Interviewer: What is the target, and where does the binder sit?

Designer: The target is the outer-membrane lipoprotein carrier protein, which ferries lipoproteins across the bacterial periplasm. The site spans strands, loops and helical segments, mixing hydrophobic and charged side chains. Every structure and outcome here is computed, not measured.

Interviewer: The target sequence is: MTSSIVLNADKNRGCPIHAAFSAAWMGIRFSRASLLIALLAAIFSSSLQAQQPTAHDLAQRVDHHYNQLHSLKAQFAETYEGLGRVRSESGTLLLLKPGRMRWDYSNPTGKLFLLDGKYAWFYSKGDPQIQRIAAKQLDDFRSPLRFLLGHTQLEKEIDHLAVSPAASGTFTLAGIPHGQEKRVQRLVLTVNADGTITAIEIQETDGAVTRFTFAGEQTNIPLPPATFKFTPPPGLPVVDAMPPV

The starting design, a 94-residue minibinder, is: MIKEDLLEDLKKLLKGFKKKFGGNFPSFFLSFFFFIELNKIFKKYGFDEDSKLYPKVRPALREVAFAYYFNEPDDEALKDLLKLLKEFFKEDKE

The two are predicted to dock like this:
Amino acid sequence: MTSSIVLNADKNRGCPIHAAFSAAWMGIRFSRASLLIALLAAIFSSSLQAQQPTAHDLAQRVDHHYNQLHSLKAQFAETYEGLGRVRSESGTLLLLKPGRMRWDYSNPTGKLFLLDGKYAWFYSKGDPQIQRIAAKQLDDFRSPLRFLLGHTQLEKEIDHLAVSPAASGTFTLAGIPHGQEKRVQRLVLTVNADGTITAIEIQETDGAVTRFTFAGEQTNIPLPPATFKFTPPPGLPVVDAMPPV
Amino acid sequence: MIKEDLLEDLKKLLKGFKKKFGGNFPSFFLSFFFFIELNKIFKKYGFDEDSKLYPKVRPALREVAFAYYFNEPDDEALKDLLKLLKEFFKEDKE
Repeated sequence: MTSSIVLNADKNRGCPIHAAFSAAWMGIRFSRASLLIALLAAIFSSSLQAQQPTAHDLAQRVDHHYNQLHSLKAQFAETYEGLGRVRSESGTLLLLKPGRMRWDYSNPTGKLFLLDGKYAWFYSKGDPQIQRIAAKQLDDFRSPLRFLLGHTQLEKEIDHLAVSPAASGTFTLAGIPHGQEKRVQRLVLTVNADGTITAIEIQETDGAVTRFTFAGEQTNIPLPPATFKFTPPPGLPVVDAMPPV
Repeated sequence: MIKEDLLEDLKKLLKGFKKKFGGNFPSFFLSFFFFIELNKIFKKYGFDEDSKLYPKVRPALREVAFAYYFNEPDDEALKDLLKLLKEFFKEDKE
């Protein structure tokens, strides 16, 4: 016969294990404890069923979080893996609406990715030239990094969006970016219950995987607009990286 | 010959990739730009994402292009690519 259950019990004060043991031997003395345990289990079970948000609810929290921001600072890390080869980069992300984003790399040092609202600028210290891409062309690539800028609706951008629980009370929100099925097999967002994106994983159809992680988010801090102005070093040519064909 | 012209265009892509895209793109953007440039070459010769060549050869070409781009020689990636291209051109004869 299963001894209670045993949770006990008694001594437990909350947990099922300790106090129940000592009471088990007295015959009837369990009927009140059994009723209390059953009542607590029923309450506890009801709470468990209500804890996971729907994909709709979570996507709306993400949209709300980023659509209401006007500025952001975070630490980022990026890993790329293709055919077992791994590359890693990291640094500080700055964001200022509308449409401005700055990635200052600490690994490798001297690398800069800057979206100034009209152009994306790409420069590393020591390079013989500076690359730029019109911001509109970057939007045409439908990069999931644009979710951080807001003005998106995840449920319109990602097909077959599904939610799952993840570590430490976070969730995954995953699907296939709309219109990119030939390039992207799966997009996975790791999100907090409040809608903060802590990771983005892009699984390409050919097996390449890129992961971004974000930490230490500071929202709505003052950022001077000059932070997002790129001034080319004198004497370096500026090249359009994706000229019209 | 179509085979020789395709191989020449692929060599030009691999050797010119760093010059065309500089040394400073994040790997995600670089992978995406490589995908676009490779598709232009393959469409020129009648191949696309649905052909047998594309799923295996594309990532092998990309890793060789990345080795040149990052100045990280990768003889194993090059060997793998050459083996796949040899197998591909054998299958297309049949």

Round one makes Ser27Pro, Ile36Glu and Asn71Gly in the binder. What happens?

Designer: It scores above the start and becomes the current lead. In the binder's second helix, Ser27 only grazes the target, whereas Pro27 rests against target Tyr80 and Glu89. Positions 36 and 71 have no stable contact before or after. Proline's rigid, nonpolar ring is a plausible cause, though the mutations aren't separated.

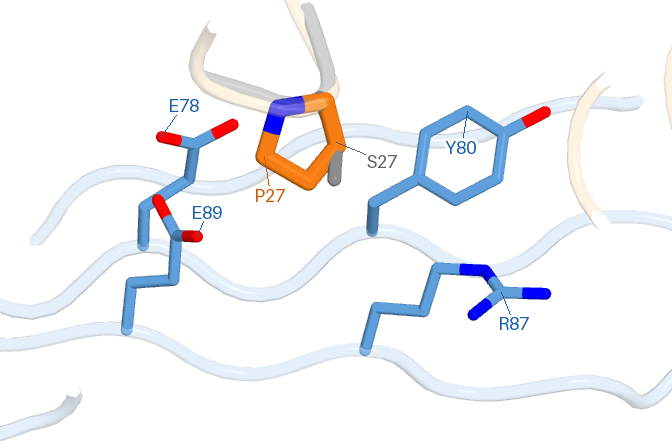
Ser27Pro is shown with the old side chain gray, the new one orange, and target Glu78, Tyr80, Arg87 and Glu89 blue. Here and below, any dashes link polar atoms that lie close in one sampled model; only those that persist from model to model count as bonds in the text.

Interviewer: Building on that, what do Phe29Arg, Phe66Tyr and Asp74Asn do?

Designer: They are predicted to diminish binding greatly, and no reliable pose emerges. In the current lead, Phe29 lies among target Phe113, Phe122, Leu138 and Phe141, while the binder's Asp74 pairs with target Arg85. Burying a charge in that oily patch is probably costly, as may be losing the salt bridge.

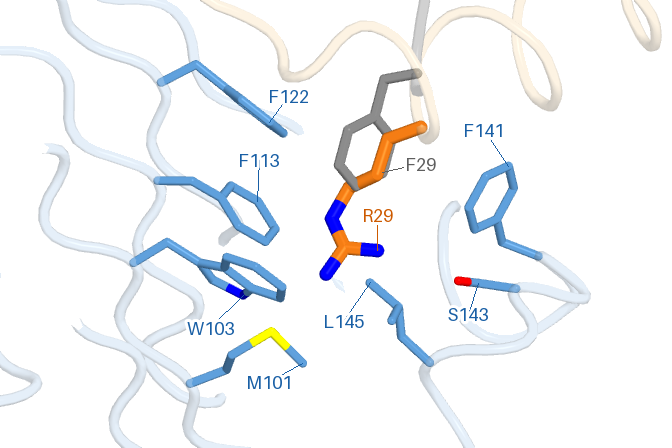
Phe29Arg is shown with target residues including Phe113, Phe122 and Phe141.

Interviewer: How about Phe28Met, Phe29Tyr and Glu49Asp?

Designer: That scores level with the current lead and isn't kept. Like Phe28, Met28 touches target Ile202, Thr210 and Phe212 and makes a backbone hydrogen bond to target Glu78. Tyr29 still meets target Phe113 and Leu138, and Asp49 stays against target Lys182. These similar side chains appear to do similar jobs.

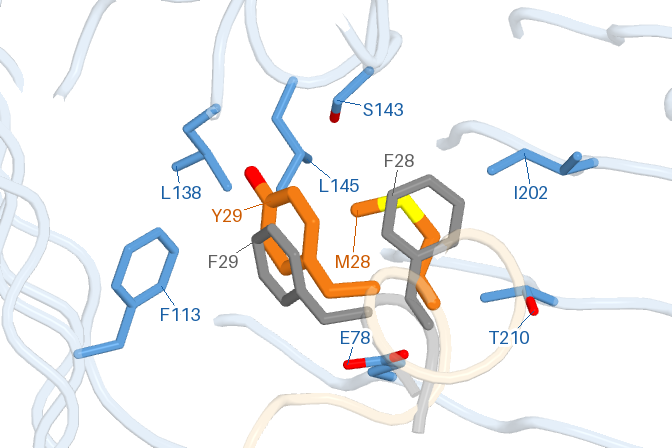
Phe28Met and Phe29Tyr appear with target Glu78, Phe113, Leu138 and Ile202.

Interviewer: Round four brings Pro27Arg, Asp50Asn and Glu72Gln.

Designer: It scores far below the current lead. Neutralizing the binder's loop residues Asp50 and Glu72 removes their salt bridges to target Lys182 and Arg87. Arg27 trades target Glu89 for the like-charged Arg87, and the binder's Phe28 loses its backbone bond. Poorer charge matching could explain the drop.

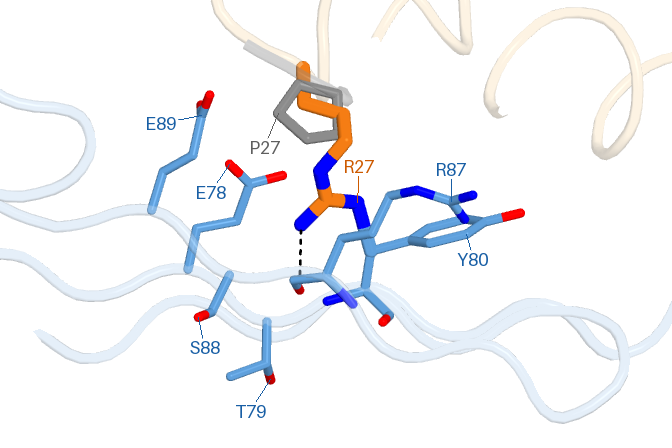
Pro27Arg is drawn with target Tyr80, Arg87 and Glu89.

Interviewer: What comes of Phe28Asn, Phe35Trp and Glu63Ala?

Designer: They are predicted to diminish binding sharply. Small, polar Asn28 retains only target Phe212 from the pocket that phenylalanine fills. In the third helix, Ala63 cannot make glutamate's hydrogen bond to target Tyr80. Trp35 adds a hydrogen bond to target Glu204, apparently too little to compensate.

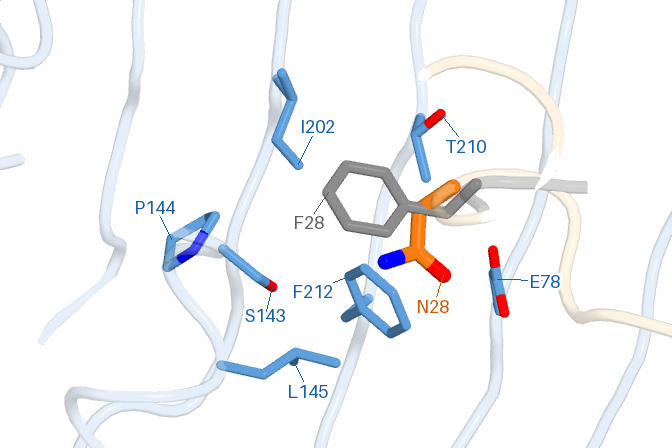
Phe28Asn is shown with target Ile202, Thr210 and Phe212.

Interviewer: And Phe25Glu, Phe28Arg and Phe35Met?

Designer: The variant scores far below the current lead and cannot be placed with confidence. In the lead, the loop residue Phe25 lies against target Phe122, Gln131, Ile133 and Ala241. Both it and the binder's Phe28 become charged, and I suspect their largely nonpolar surroundings cannot repay the cost of shedding water.

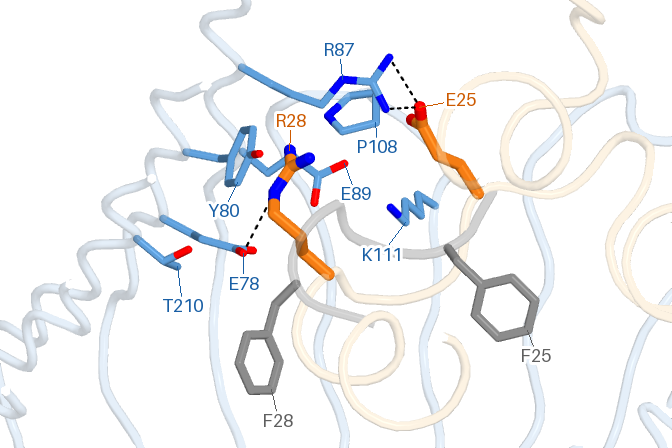
Phe28Arg and Phe25Glu appear with target Glu78, Tyr80, Lys111 and Thr210.

Interviewer: Round seven combines Phe28Met, Phe35Leu and Glu63Lys.

Designer: This is predicted to diminish binding greatly. Met28 stays in the pocket, but Leu35 loses target Lys182, and Lys63 gives up the hydrogen bond to target Tyr80, only brushing target Leu83. Since Met28 is tolerated in round three, suspicion falls on the other two mutations.

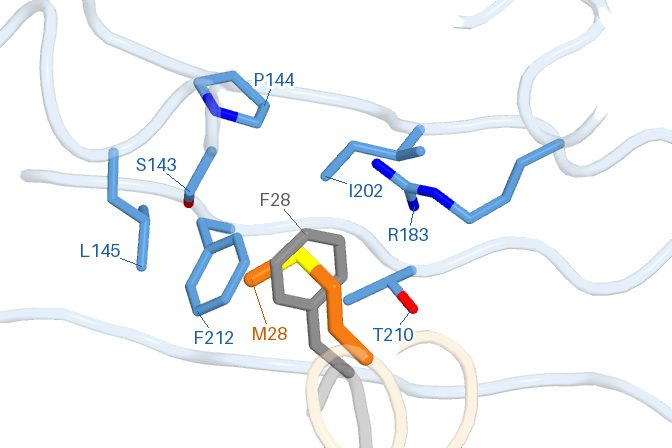
Phe28Met is drawn with target Leu145, Ile202, Thr210 and Phe212.

Interviewer: What about Phe25Leu, Pro27Tyr and Glu49Leu?

Designer: Predicted binding is essentially unchanged, so the current lead stays. Leu25 keeps target Phe122 and its backbone bond to target Lys111, but loses its other partners. Tyr27 spreads over the target's strands and hydrogen-bonds to the backbone of target Ser88, while Leu49 still touches target Lys182. Gains and losses may cancel.

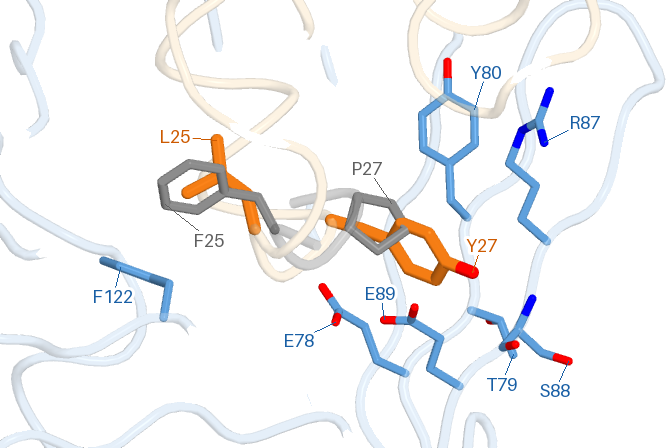
Pro27Tyr and Phe25Leu are shown with target Tyr80, Ser88, Glu89 and Phe122.

Interviewer: Next are Gly23His, Asn24Tyr and Phe25Val, all in one binder loop.

Designer: Together they score far below the current lead. Asn24 hydrogen-bonds to target Lys111 and Ser124, whereas Tyr24 lies against target Asp127, Gln129 and Gln131 without those bonds. Val25 keeps only target Phe122 and loses its backbone bond too. The loop may no longer take the shape those bonds need.

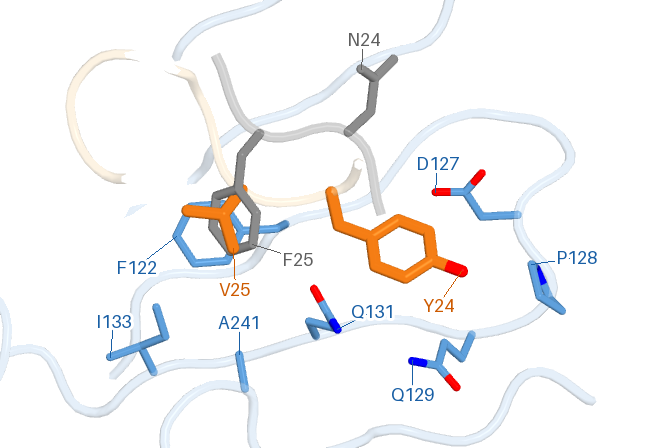
Asn24Tyr and Phe25Val appear with target Phe122, Asp127, Gln129 and Gln131.

Interviewer: Round ten tries Phe29Asp, Phe33Trp and Ala67Leu.

Designer: It is predicted to diminish binding severely, leaving no trustworthy pose. Position 29 again carries a charge, now negative, which suggests that its hydrophobic patch dislikes either sign. Enlarging Phe33, which touches target Ile133 and Met242, or Ala67, near target Arg85 and Arg87, could also contribute.

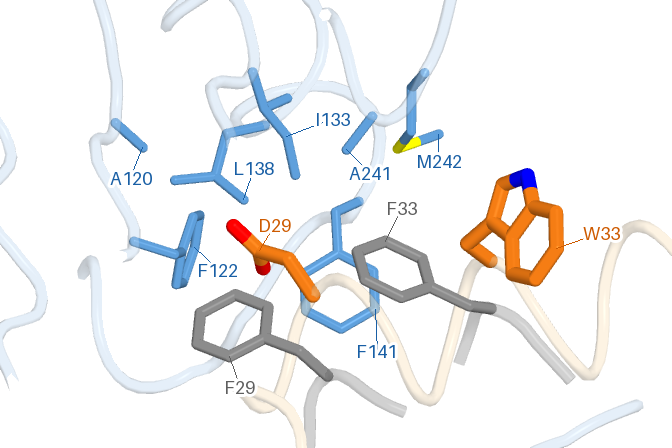
Phe29Asp and Phe33Trp are overlaid on the earlier design's pose, with target Phe122, Ile133, Leu138 and Met242.

Interviewer: How do Phe25Ala, Phe28Asp and Pro59Leu fare?

Designer: They score below the current lead. Ala25 and Asp28 keep their backbone bonds, but Ala25 loses target Ile133 and Ala241, and Asp28 loses target Ile202 and Thr210, among others. Leu59 keeps proline's partners, target Leu83 and Asp206. Thinner hydrophobic packing is the likely cost.

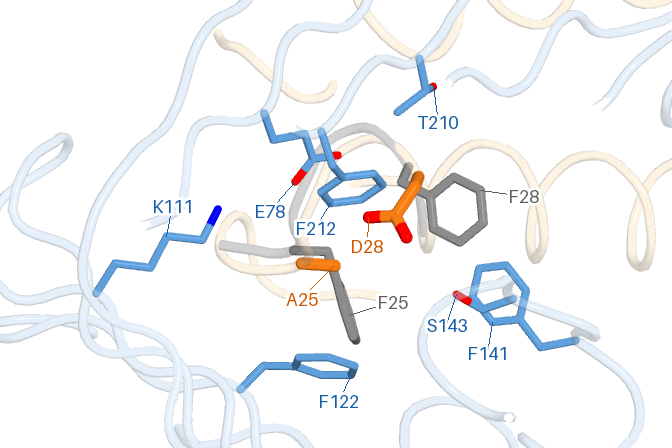
Phe28Asp and Phe25Ala are drawn with target Glu78, Lys111, Phe122 and Phe212.

Interviewer: And Phe21Thr, Gly22Asn and Pro26Glu?

Designer: That set scores far below the current lead, with no dependable pose. In the lead, Gly22 makes a backbone bond to target Gln131, and Pro26 nestles against target Lys111 and Phe122. Glycine permits unusual turns and proline restricts the backbone, so replacing both may reshape the loop.

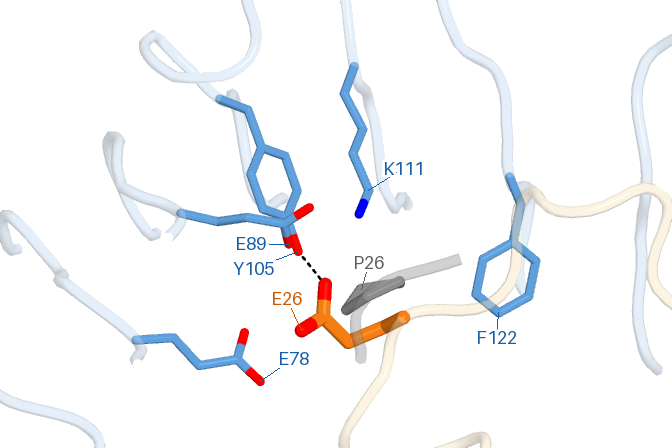
Pro26Glu is shown with target Glu78, Glu89, Lys111 and Phe122.

Interviewer: Round thirteen has Pro26Trp, Ala60Trp and Ala67Tyr.

Designer: These are predicted to diminish binding greatly. Compact Pro26 becomes bulky, as do two third-helix alanines that skim target Leu83, Arg85 and Arg87. Crowding is a reasonable guess, but the pose is too uncertain to show it.

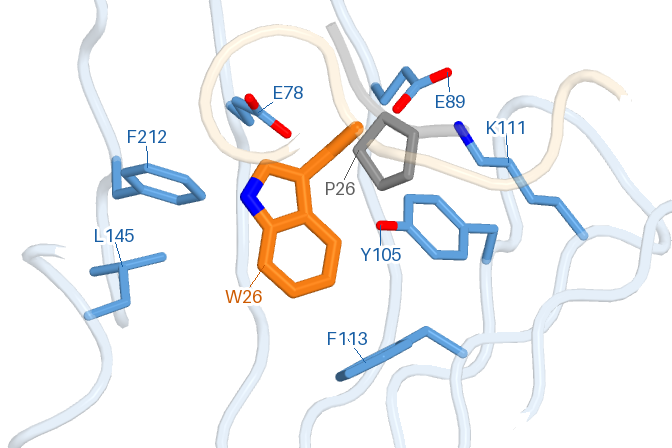
Pro26Trp appears with target Tyr105, Lys111 and Phe113.

Interviewer: What do Lys20Ser, Phe32Leu and Pro55Lys do?

Designer: They are predicted to boost binding, and this variant becomes the current lead. In the second helix, Leu32 keeps target Phe141 and Arg183 while exchanging target Met242 for Ser143. Ser20 and Lys55 make no lasting contact. Elsewhere, the binder's Asn24 gains target Phe122 and Tyr123, though its Gly22 loses the bond to target Gln131. Leucine may let the helix settle better, but the contacts don't single out a cause.

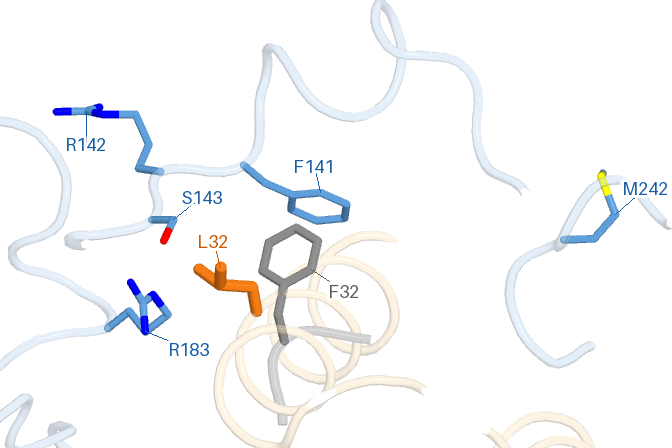
Phe32Leu is drawn with target Phe141, Ser143, Arg183 and Met242.

Interviewer: From there, what about Gly16Lys, Phe28Asp and Arg62Lys?

Designer: The result scores below the current lead, whose Phe28 now touches target Trp103, Phe113 and Leu145. Asp28 loses those and sits near the like-charged target Glu78, probably a poor exchange. Lys62 preserves arginine's salt bridges to target Glu204 and Asp206, and Lys16 adds a hydrogen bond to the backbone of target Pro243.

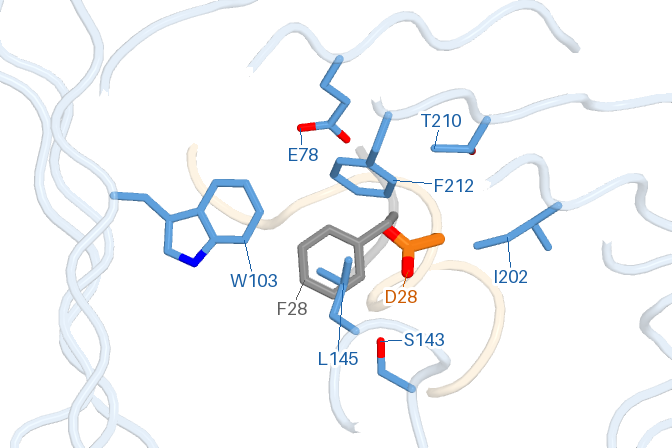
Phe28Asp is shown with target Glu78, Trp103, Leu145 and Phe212.

Interviewer: And Gly16Lys with Phe29Leu and Glu37Ile?

Designer: It scores about even with the current lead and isn't carried forward. Leu29 holds target Phe122 and Leu138 but loses Ile133 and Phe141. Lys16 reaches target Pro244, and position 37 shifts from target Pro243 to Val245. A smaller hydrophobic residue seems acceptable at 29, at least in this company.

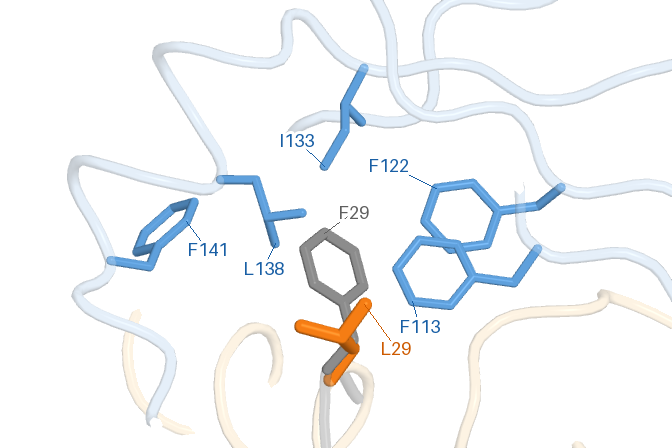
Phe29Leu appears with target Phe122, Ile133, Leu138 and Phe141.

Interviewer: Which design is best overall?

Designer: The one from round fourteen, which scores far above the start and has a confidently predicted interface. It carries Lys20Ser, Ser27Pro, Phe32Leu, Ile36Glu, Pro55Lys and Asn71Gly.

Its sequence is: MIKEDLLEDLKKLLKGFKKSFGGNFPPFFLSLFFFEELNKIFKKYGFDEDSKLYKKVRPALREVAFAYYFGEPDDEALKDLLKLLKEFFKEDKE

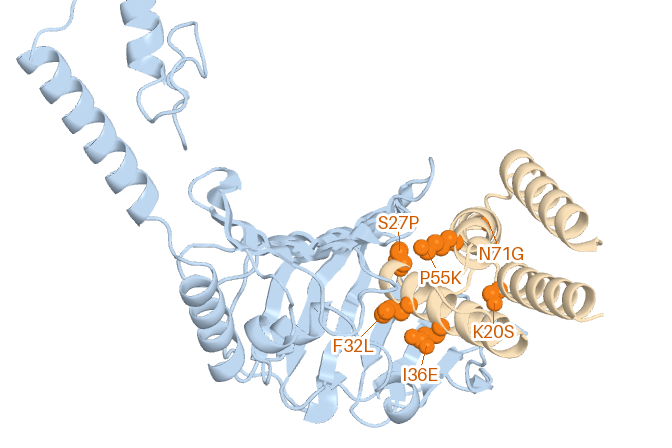
The final complex shows the target in pale blue and the binder in pale orange, with side chains changed from the start as orange spheres.

Interviewer: So what does this target want from a binder?

Designer: The predictions favor a hydrophobic center where the binder's loop enters its second helix. Phe25, Phe28 and Phe29 carry it, with leucine apparently tolerated at 25, methionine at 28, and tyrosine or leucine at 29. Around them, they favor hydrogen-bonding Asn24, compact Pro26, proline or tyrosine at 27 against target Tyr80, Leu32 and Phe35.

At the edges, the favored design matches charges: binder Asp50 with target Lys182, binder Glu72 and Asp74 with target Arg85, and binder Arg58 and Arg62 with target Glu204 and Asp206. The binder's Glu63 supplies a hydrogen bond.

The predictions argue against charges at 28 or 29, small or charged residues at 25, and arginine at 27. They also disfavor replacing the glycines and proline of that central loop, or removing the acidic edge residues. Because every round changes several residues together, each preference remains an inference.